The surface this binder covers is mostly helical, with a few strands along one edge, and it mixes nonpolar patches with charged side chains. It belongs to a RelE/ParE family toxin from a type II toxin-antitoxin system in Betaproteobacteria. The binder is a 92-residue minibinder that lays its second and third helices across that face.

Target sequence: MPGKASPAPPSANRPAASSPSMPRTRKPLELSPRAAREYHAELEYIAADDPHAAGLVFSRVERTLDLIERNPEIGTPGRLPGTREWPVARTSLTVIYRLRPTKIQVARILHQRRKFP

Starting binder: MKDFKKEFEKLKEEMMAIPDIDEEAIKKFQIEAFKLMKRMFKEFIKEIEELDSEDDSEKGAKLQKEFFRAYGAFFGFMDELIEKYKKKQKKQ

Modelled complex:
């Protein structure tokens, strides 16, 4: 039996307040130029050796971005002020984004890093 | 960026015309598709760097969707080719 890949990130912070349950127009999700460069570089690096693995990473990032676009409040508070973070399941990547008045802006797409000063 | 879809479809048609797909053909497709994706990416970055206000959010979102669609088409087709090649290898 294969071991499961790392589980989905914990659902730490659920909104407590009741909010309108109406479907709403989703804000568009956009990559900043920096996030786009980081993401493209990662895909290009992987694809040089393993195009199939790059495709898997692409699919997982795409699913994560779609999830964030549909549920912008799921991200945990990020290290950067005003940002939220959500890991890309089964990859080493984390999406760092912020909620803007008219859009969700992906500020960075970074490898998970060892966090120790 | 606007030309990427036509050029990628042309590459796909060339690959589909190969009657006996092999590893070398897959690698050639990969190389050519990545050249095209690099060109598309440079245009994408140039265009989004020209957008720096909330008023441009719709245009930025549309550009990004086209960019992701192109990447999805590339990786999806590459995966289909690899699977087709693997199935051919197992039947031989």

All structures here are predicted, and every binding verdict is computed from them rather than measured. Each candidate is built on the incumbent, the best design so far, and compared with it.

Here's the takeaway for S53D: predicted binding improves. This binder loop position makes no consistent contact with the target as either Ser or Asp, so the contacts don't explain the gain. The candidate becomes the incumbent.

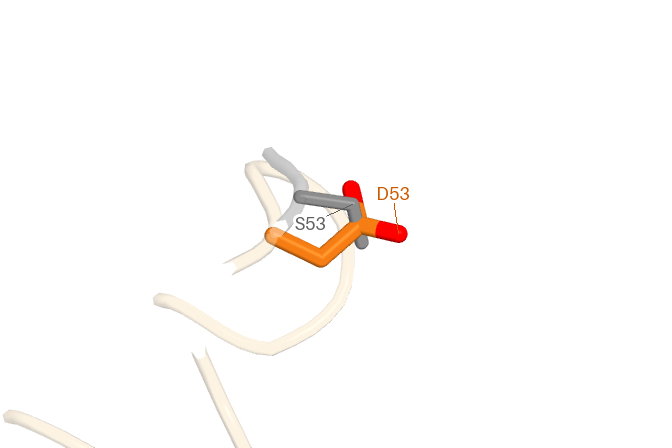
S53D, with the old side chain gray and the new one orange; target residues, blue in these close-ups, are too distant to be drawn here. Here and below, any dashes link polar atoms that lie close in one sampled model; the description keeps to bonds found in a majority of the models.

F44M is a probable wash against this target. In the binder's second helix, Phe and Met both just graze target Ala36, which suggests that either nonpolar side chain can serve. Small gains and losses occur elsewhere, and Phe44 stays.

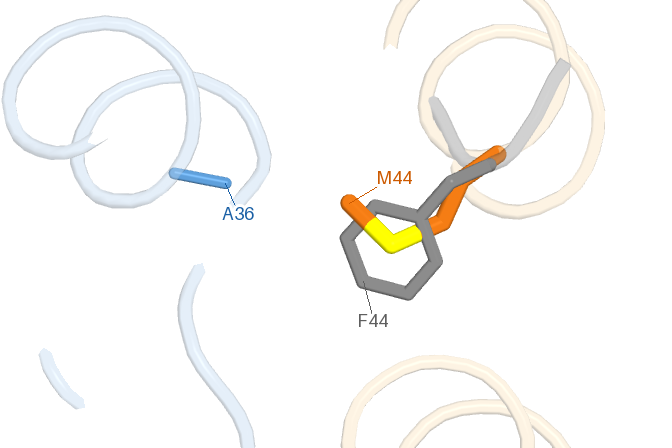
F44M beside target Ala36.

Introduced into the third helix, F75Y sharply compromises predicted affinity. Binder Phe75 sits against target Leu43, Ala54, Gly55 and Phe58, whereas the Tyr candidate cannot be placed reliably on the target. That nonpolar patch probably offers neither room nor a partner for a hydroxyl.

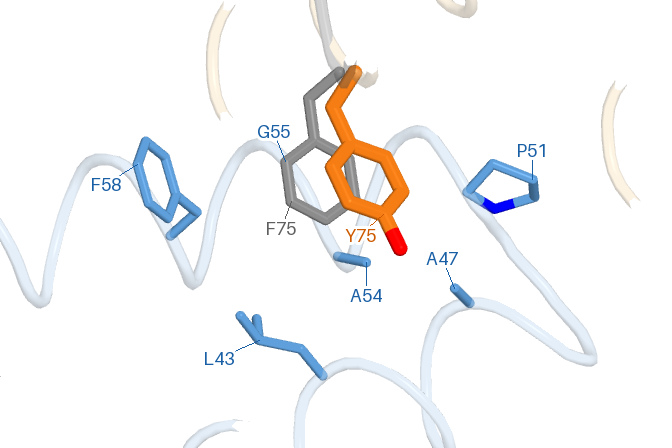
F75Y, laid onto the earlier design's pose, with target Leu43, Ala47, Pro51, Ala54, Gly55 and Phe58.

With E49R, the affinity prediction goes down. Glu49, in the binder's second helix, touches target Pro33 and forms a salt bridge with target Arg37. The Arg candidate has no dependable docking, plausibly because the charge reversal turns attraction into repulsion.

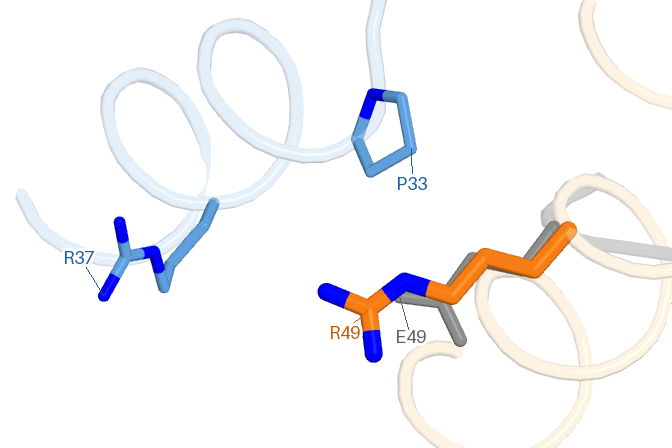
E49R with target Pro33 and Arg37.

Between the incumbent and the M37T candidate, the better predicted binder is the incumbent. Met37, also in the binder's second helix, only brushes target His40, yet with Thr the binding arrangement becomes uncertain. A short, beta-branched residue may support the helix less well or leave space unfilled.

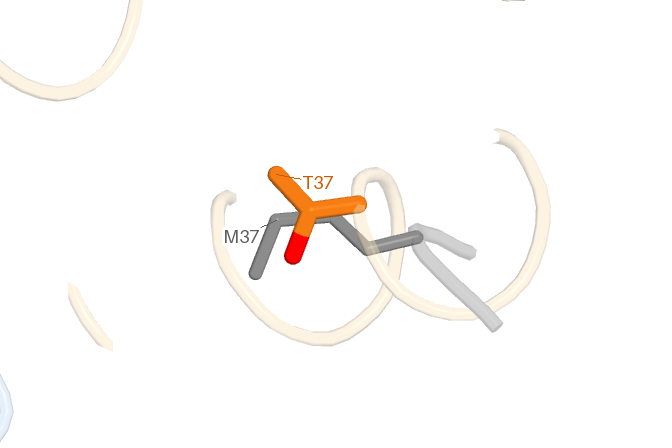
M37T, with no target residue near enough to draw.

At the same position, M37F is predicted to be favorable. Phe also just brushes target His40, and binder Gln30 and Phe68 lose contact with target Pro51 and Leu65, respectively, so the contacts give no clear reason. A preference for nonpolar bulk would fit both substitutions. Phe37 is carried forward.

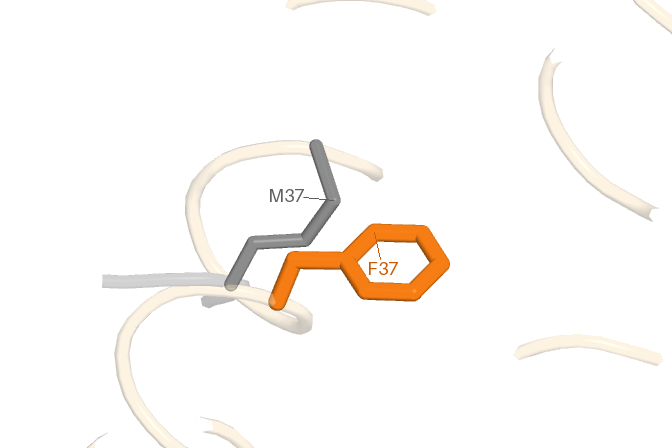
M37F, with no target residue within drawing range.

For I48V, the takeaway is that predicted binding deteriorates badly. Ile48, in the binder's second helix, rests against target Pro33, while Val only skims Pro33 and Glu30. Val is just one carbon smaller, so this contact seems to depend on precise reach.

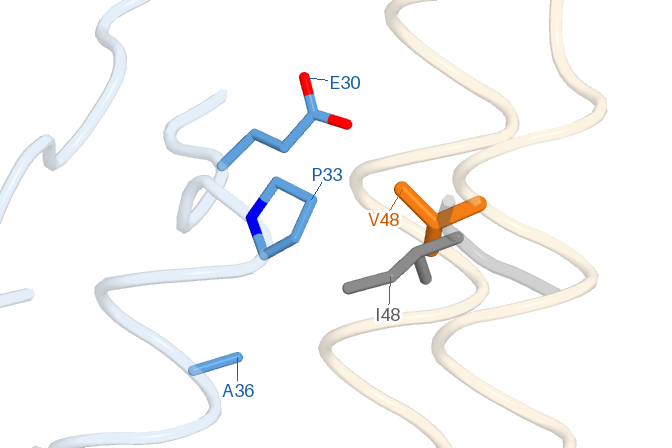
I48V with target Glu30, Pro33 and Ala36.

F68Y is a probable impairment. From the binder's third helix, Phe68 meets target Tyr39, Leu43 and Phe58. Tyr keeps Tyr39 and Phe58 but trades Leu43 for Leu31 and Leu65, and binder Lys38 stops leaning on target Glu44. The hydroxyl may be costly in such greasy surroundings.

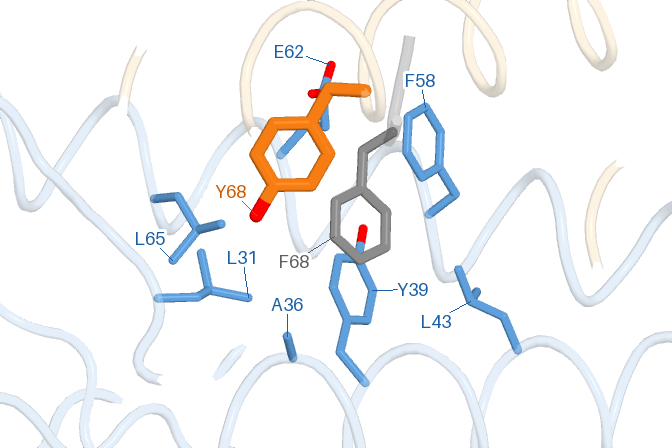
F68Y among target Leu31, Ala36, Tyr39, Leu43, Phe58, Glu62 and Leu65.

Putting Q64M into the third helix gives a much lower predicted affinity. Binder Gln64 hydrogen-bonds to the backbone of target Leu29 and Leu31 and lies against Glu30 and Leu31. Met touches all of these but makes no hydrogen bond, probably leaving the strand's backbone covered without a polar partner.

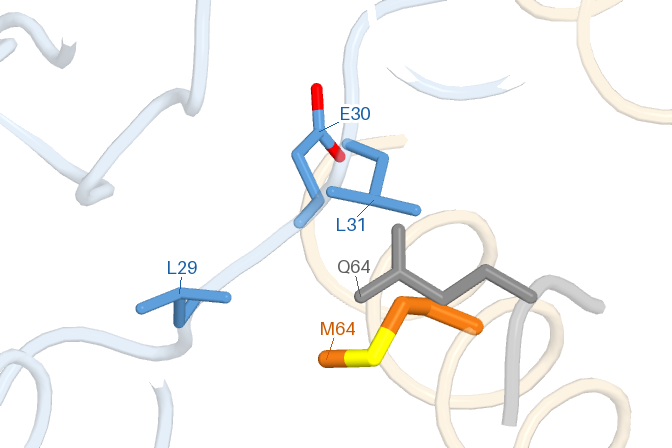
Q64M with target Leu29, Glu30 and Leu31.

Pairing Q30N with F41L sends the affinity prediction steeply down. In the incumbent's second helix, Gln30 hydrogen-bonds to the backbone of target Ala47, and Phe41 covers target Ala36, Arg37 and His40. With both shortened, the modelled complex is unreliable, and this candidate cannot separate their effects.

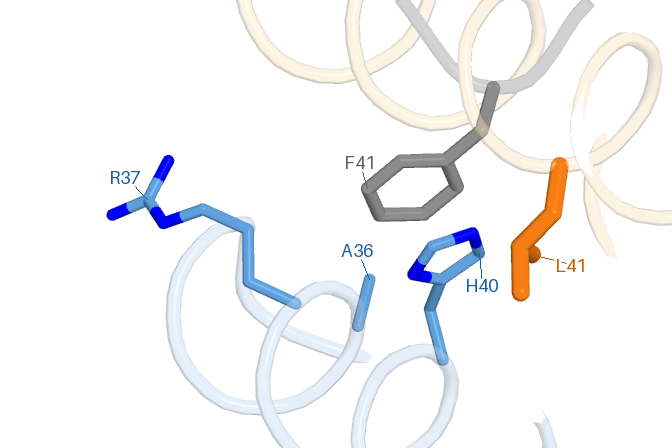
F41L with target Ala36, Arg37 and His40.

Of the incumbent and the Q64T candidate, the better predicted binder is the candidate, by a wide margin. Thr gives up Gln's hydrogen bond to target Leu29 but keeps the one to the Leu31 backbone, along with the Glu30 and Leu31 contacts. Binder Phe44 now reaches Leu31 and Ile48 reaches Glu30, although Asp79 loses its hydrogen bond to target His52. A shorter side chain may let the binder settle closer while still satisfying the backbone, which Met cannot do. This is the new incumbent.

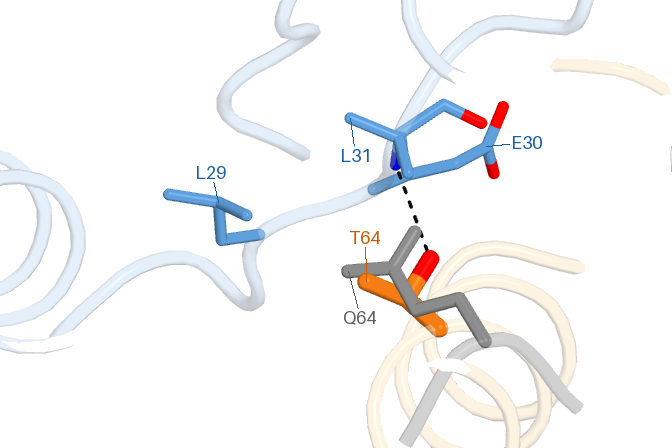
Q64T with target Leu29, Glu30 and Leu31.

Q30F is predicted to be unfavorable. Binder Gln30 touches target Ala47 and hydrogen-bonds to its backbone, whereas Phe lies against Pro51 instead. Binder Phe75 also loses target Leu43, so the ring may disturb the fit nearby.

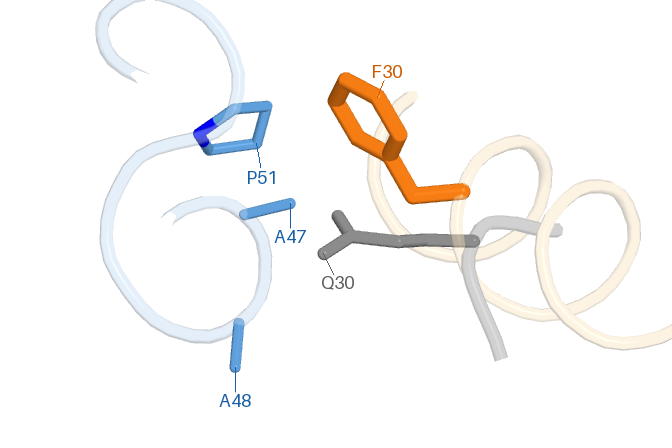
Q30F with target Ala47, Ala48 and Pro51.

The takeaway for F44Y with Y71F is a large drop in predicted binding. Binder Phe44 contacts target Leu31 and Ala36, which Tyr only grazes. In the third helix, Tyr71 hydrogen-bonds to target His40 and touches Leu43 and Phe58, while Phe keeps only Phe58. Either mutation, or both, could be responsible.

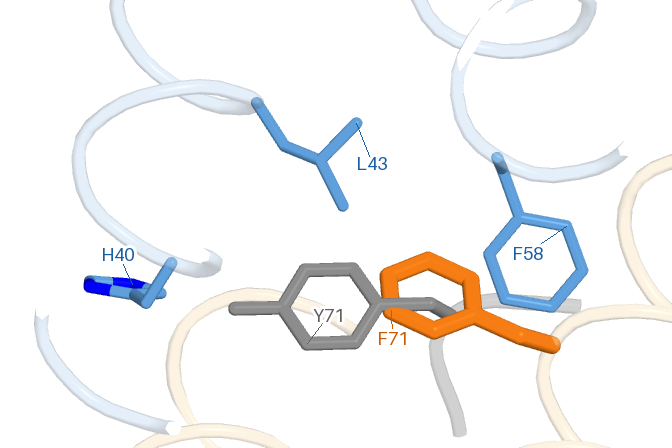
Y71F with target His40, Leu43 and Phe58.

Q30W probably impairs binding. Trp reaches target Ala47 and Pro51 but lacks Gln's backbone hydrogen bond, and binder Phe44 loses target Leu31. As with Phe, an aromatic ring seems a poor match for this spot.

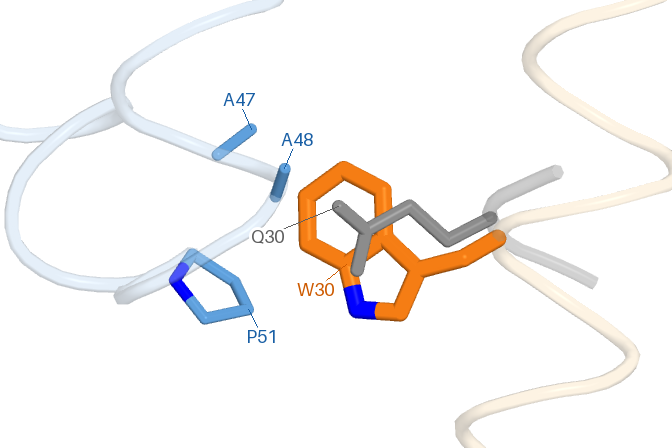
Q30W with target Ala47, Ala48 and Pro51.

Introduced together into the third helix, G60A and F67L improve predicted affinity. Binder Ala60 sits against target Glu30, which Gly hardly reached, while Leu67 only skims Leu31, where Phe contacted both Leu31 and Ala36. Elsewhere, binder Phe37 now engages target His40 and Glu44, Lys38 gains a salt bridge to Glu44, and Gln30 loses its hydrogen bond. Ala may steady the helix and Leu may relieve crowding, but neither can be credited alone. Both are carried forward.

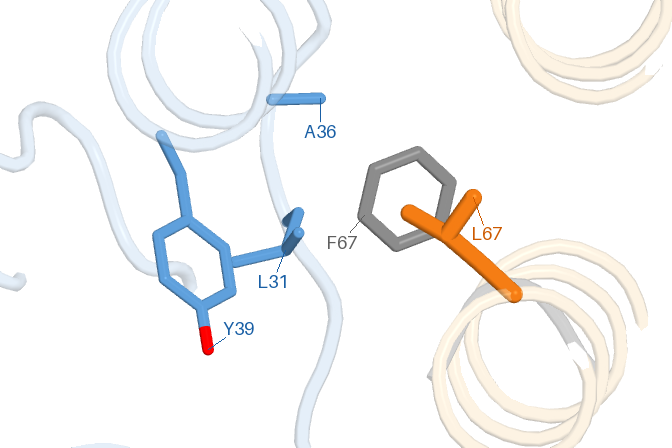
F67L with target Leu31, Ala36 and Tyr39.

F41L on its own lowers the affinity prediction. Leu touches the same target residues as Phe, namely Ala36, Arg37 and His40. However, binder Phe37 loses His40 and Glu44, and Glu49 loses its salt bridge to target Arg37. The larger ring may help seat the whole second helix.

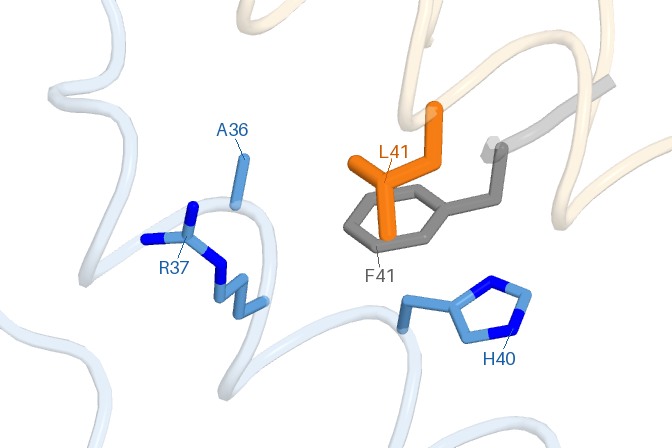
F41L with target Ala36, Arg37 and His40.

Set against the lone Y71F mutation, the incumbent is by far the better predicted binder. Phe keeps Tyr's contacts with target Tyr39, Leu43 and Phe58 but cannot hydrogen-bond to His40, and binder Phe37 and Phe41 lose Glu44 and Arg37, respectively. This points to the hydroxyl as an anchor, and its loss could account for the F44Y/Y71F result.

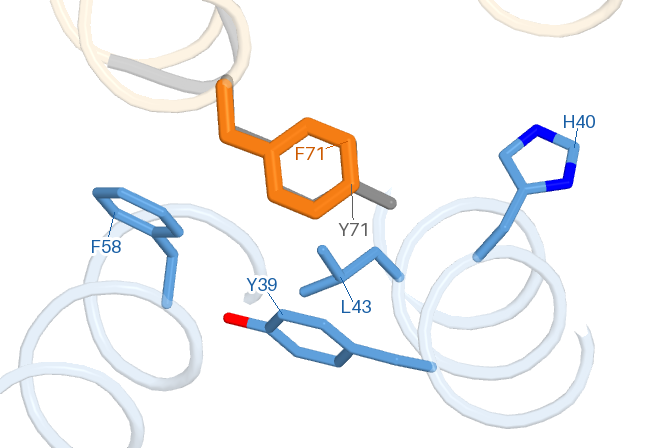
Y71F with target Tyr39, His40, Leu43 and Phe58.

On the present incumbent, Q30F is predicted to be unfavorable. Binder Gln30 now has no lasting target contact, while Phe touches Ala47. A lost hydrogen bond therefore cannot be the general reason that aromatics fare worse here, and the contacts leave this result unexplained.

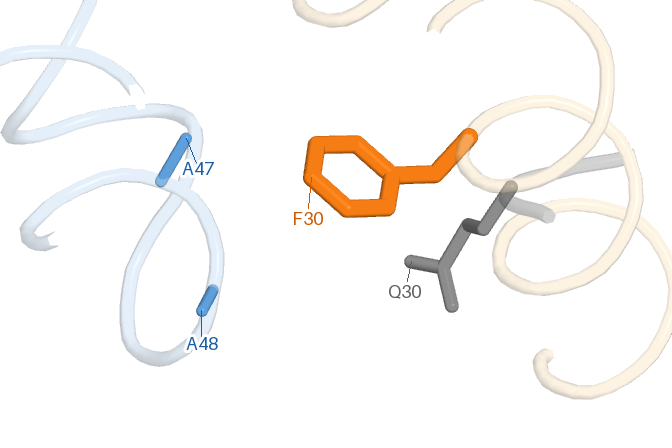
Q30F with target Ala47 and Ala48.

The takeaway for S57R is that predicted binding holds steady. Ser57, in the binder's third helix, just grazes target Glu30 and Lys103. Arg touches Thr102 instead and forms no salt bridge, suggesting a tolerant position. Ser stays.

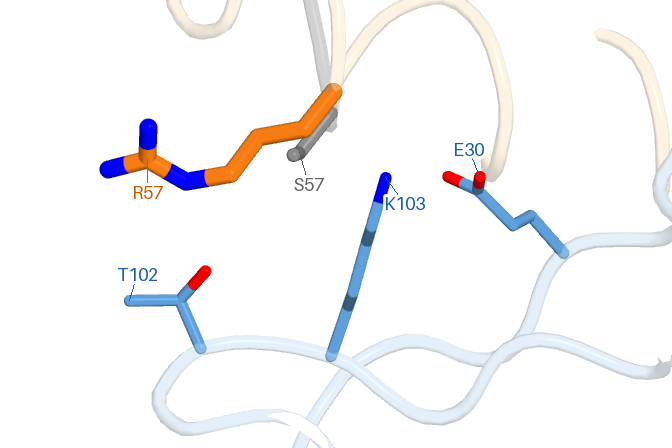
S57R with target Glu30, Thr102 and Lys103.

The best design overall carries M37F, S53D, G60A, Q64T and F67L. It is predicted to bind far better than the starting design, and its interface is modelled with confidence.

Final binder: MKDFKKEFEKLKEEMMAIPDIDEEAIKKFQIEAFKLFKRMFKEFIKEIEELDDEDDSEKAAKLTKELFRAYGAFFGFMDELIEKYKKKQKKQ

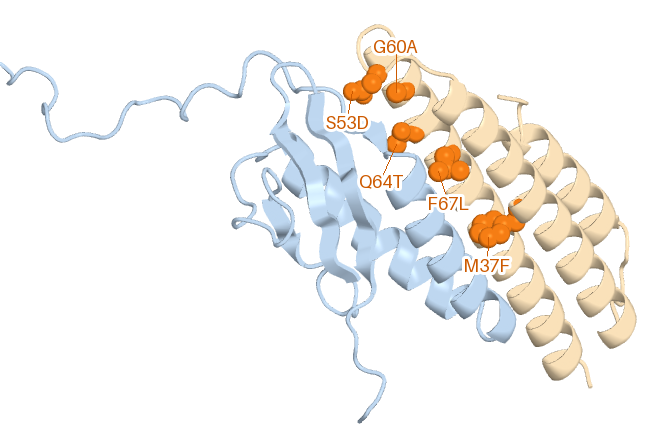
The final complex, with the target pale blue, the binder pale orange and the side chains that differ from the start as orange spheres.

On the binder's third helix, the predictions favor Phe at 68 and 75 against the target's nonpolar patches, and Tyr at 71 to hydrogen-bond with target His40. Position 64 does best with a short polar side chain, Thr, that bonds to the backbone of target Leu31. Ala60 and Leu67 are favored as a pair.

On the second helix, they favor Phe at 37 and 41 flanking target His40, Ile48 against target Pro33, and an acid at 49 facing target Arg37. Lys38 pairs with target Glu44, though it was never varied. In the loop, Asp53 ends up forming salt bridges with target Arg100 and Lys103 and hydrogen-bonding to Gln105, despite lying near Glu30, but those contacts were absent when it first helped.

Binder position 44 tolerates Met, and 57 tolerates Arg. The predictions argue against adding a hydroxyl at 68 or 75, removing the one at 71, using the smaller side chains tried at 37, 41 and 48, reversing the charge at 49, and putting Met at 64 or a large aromatic at 30.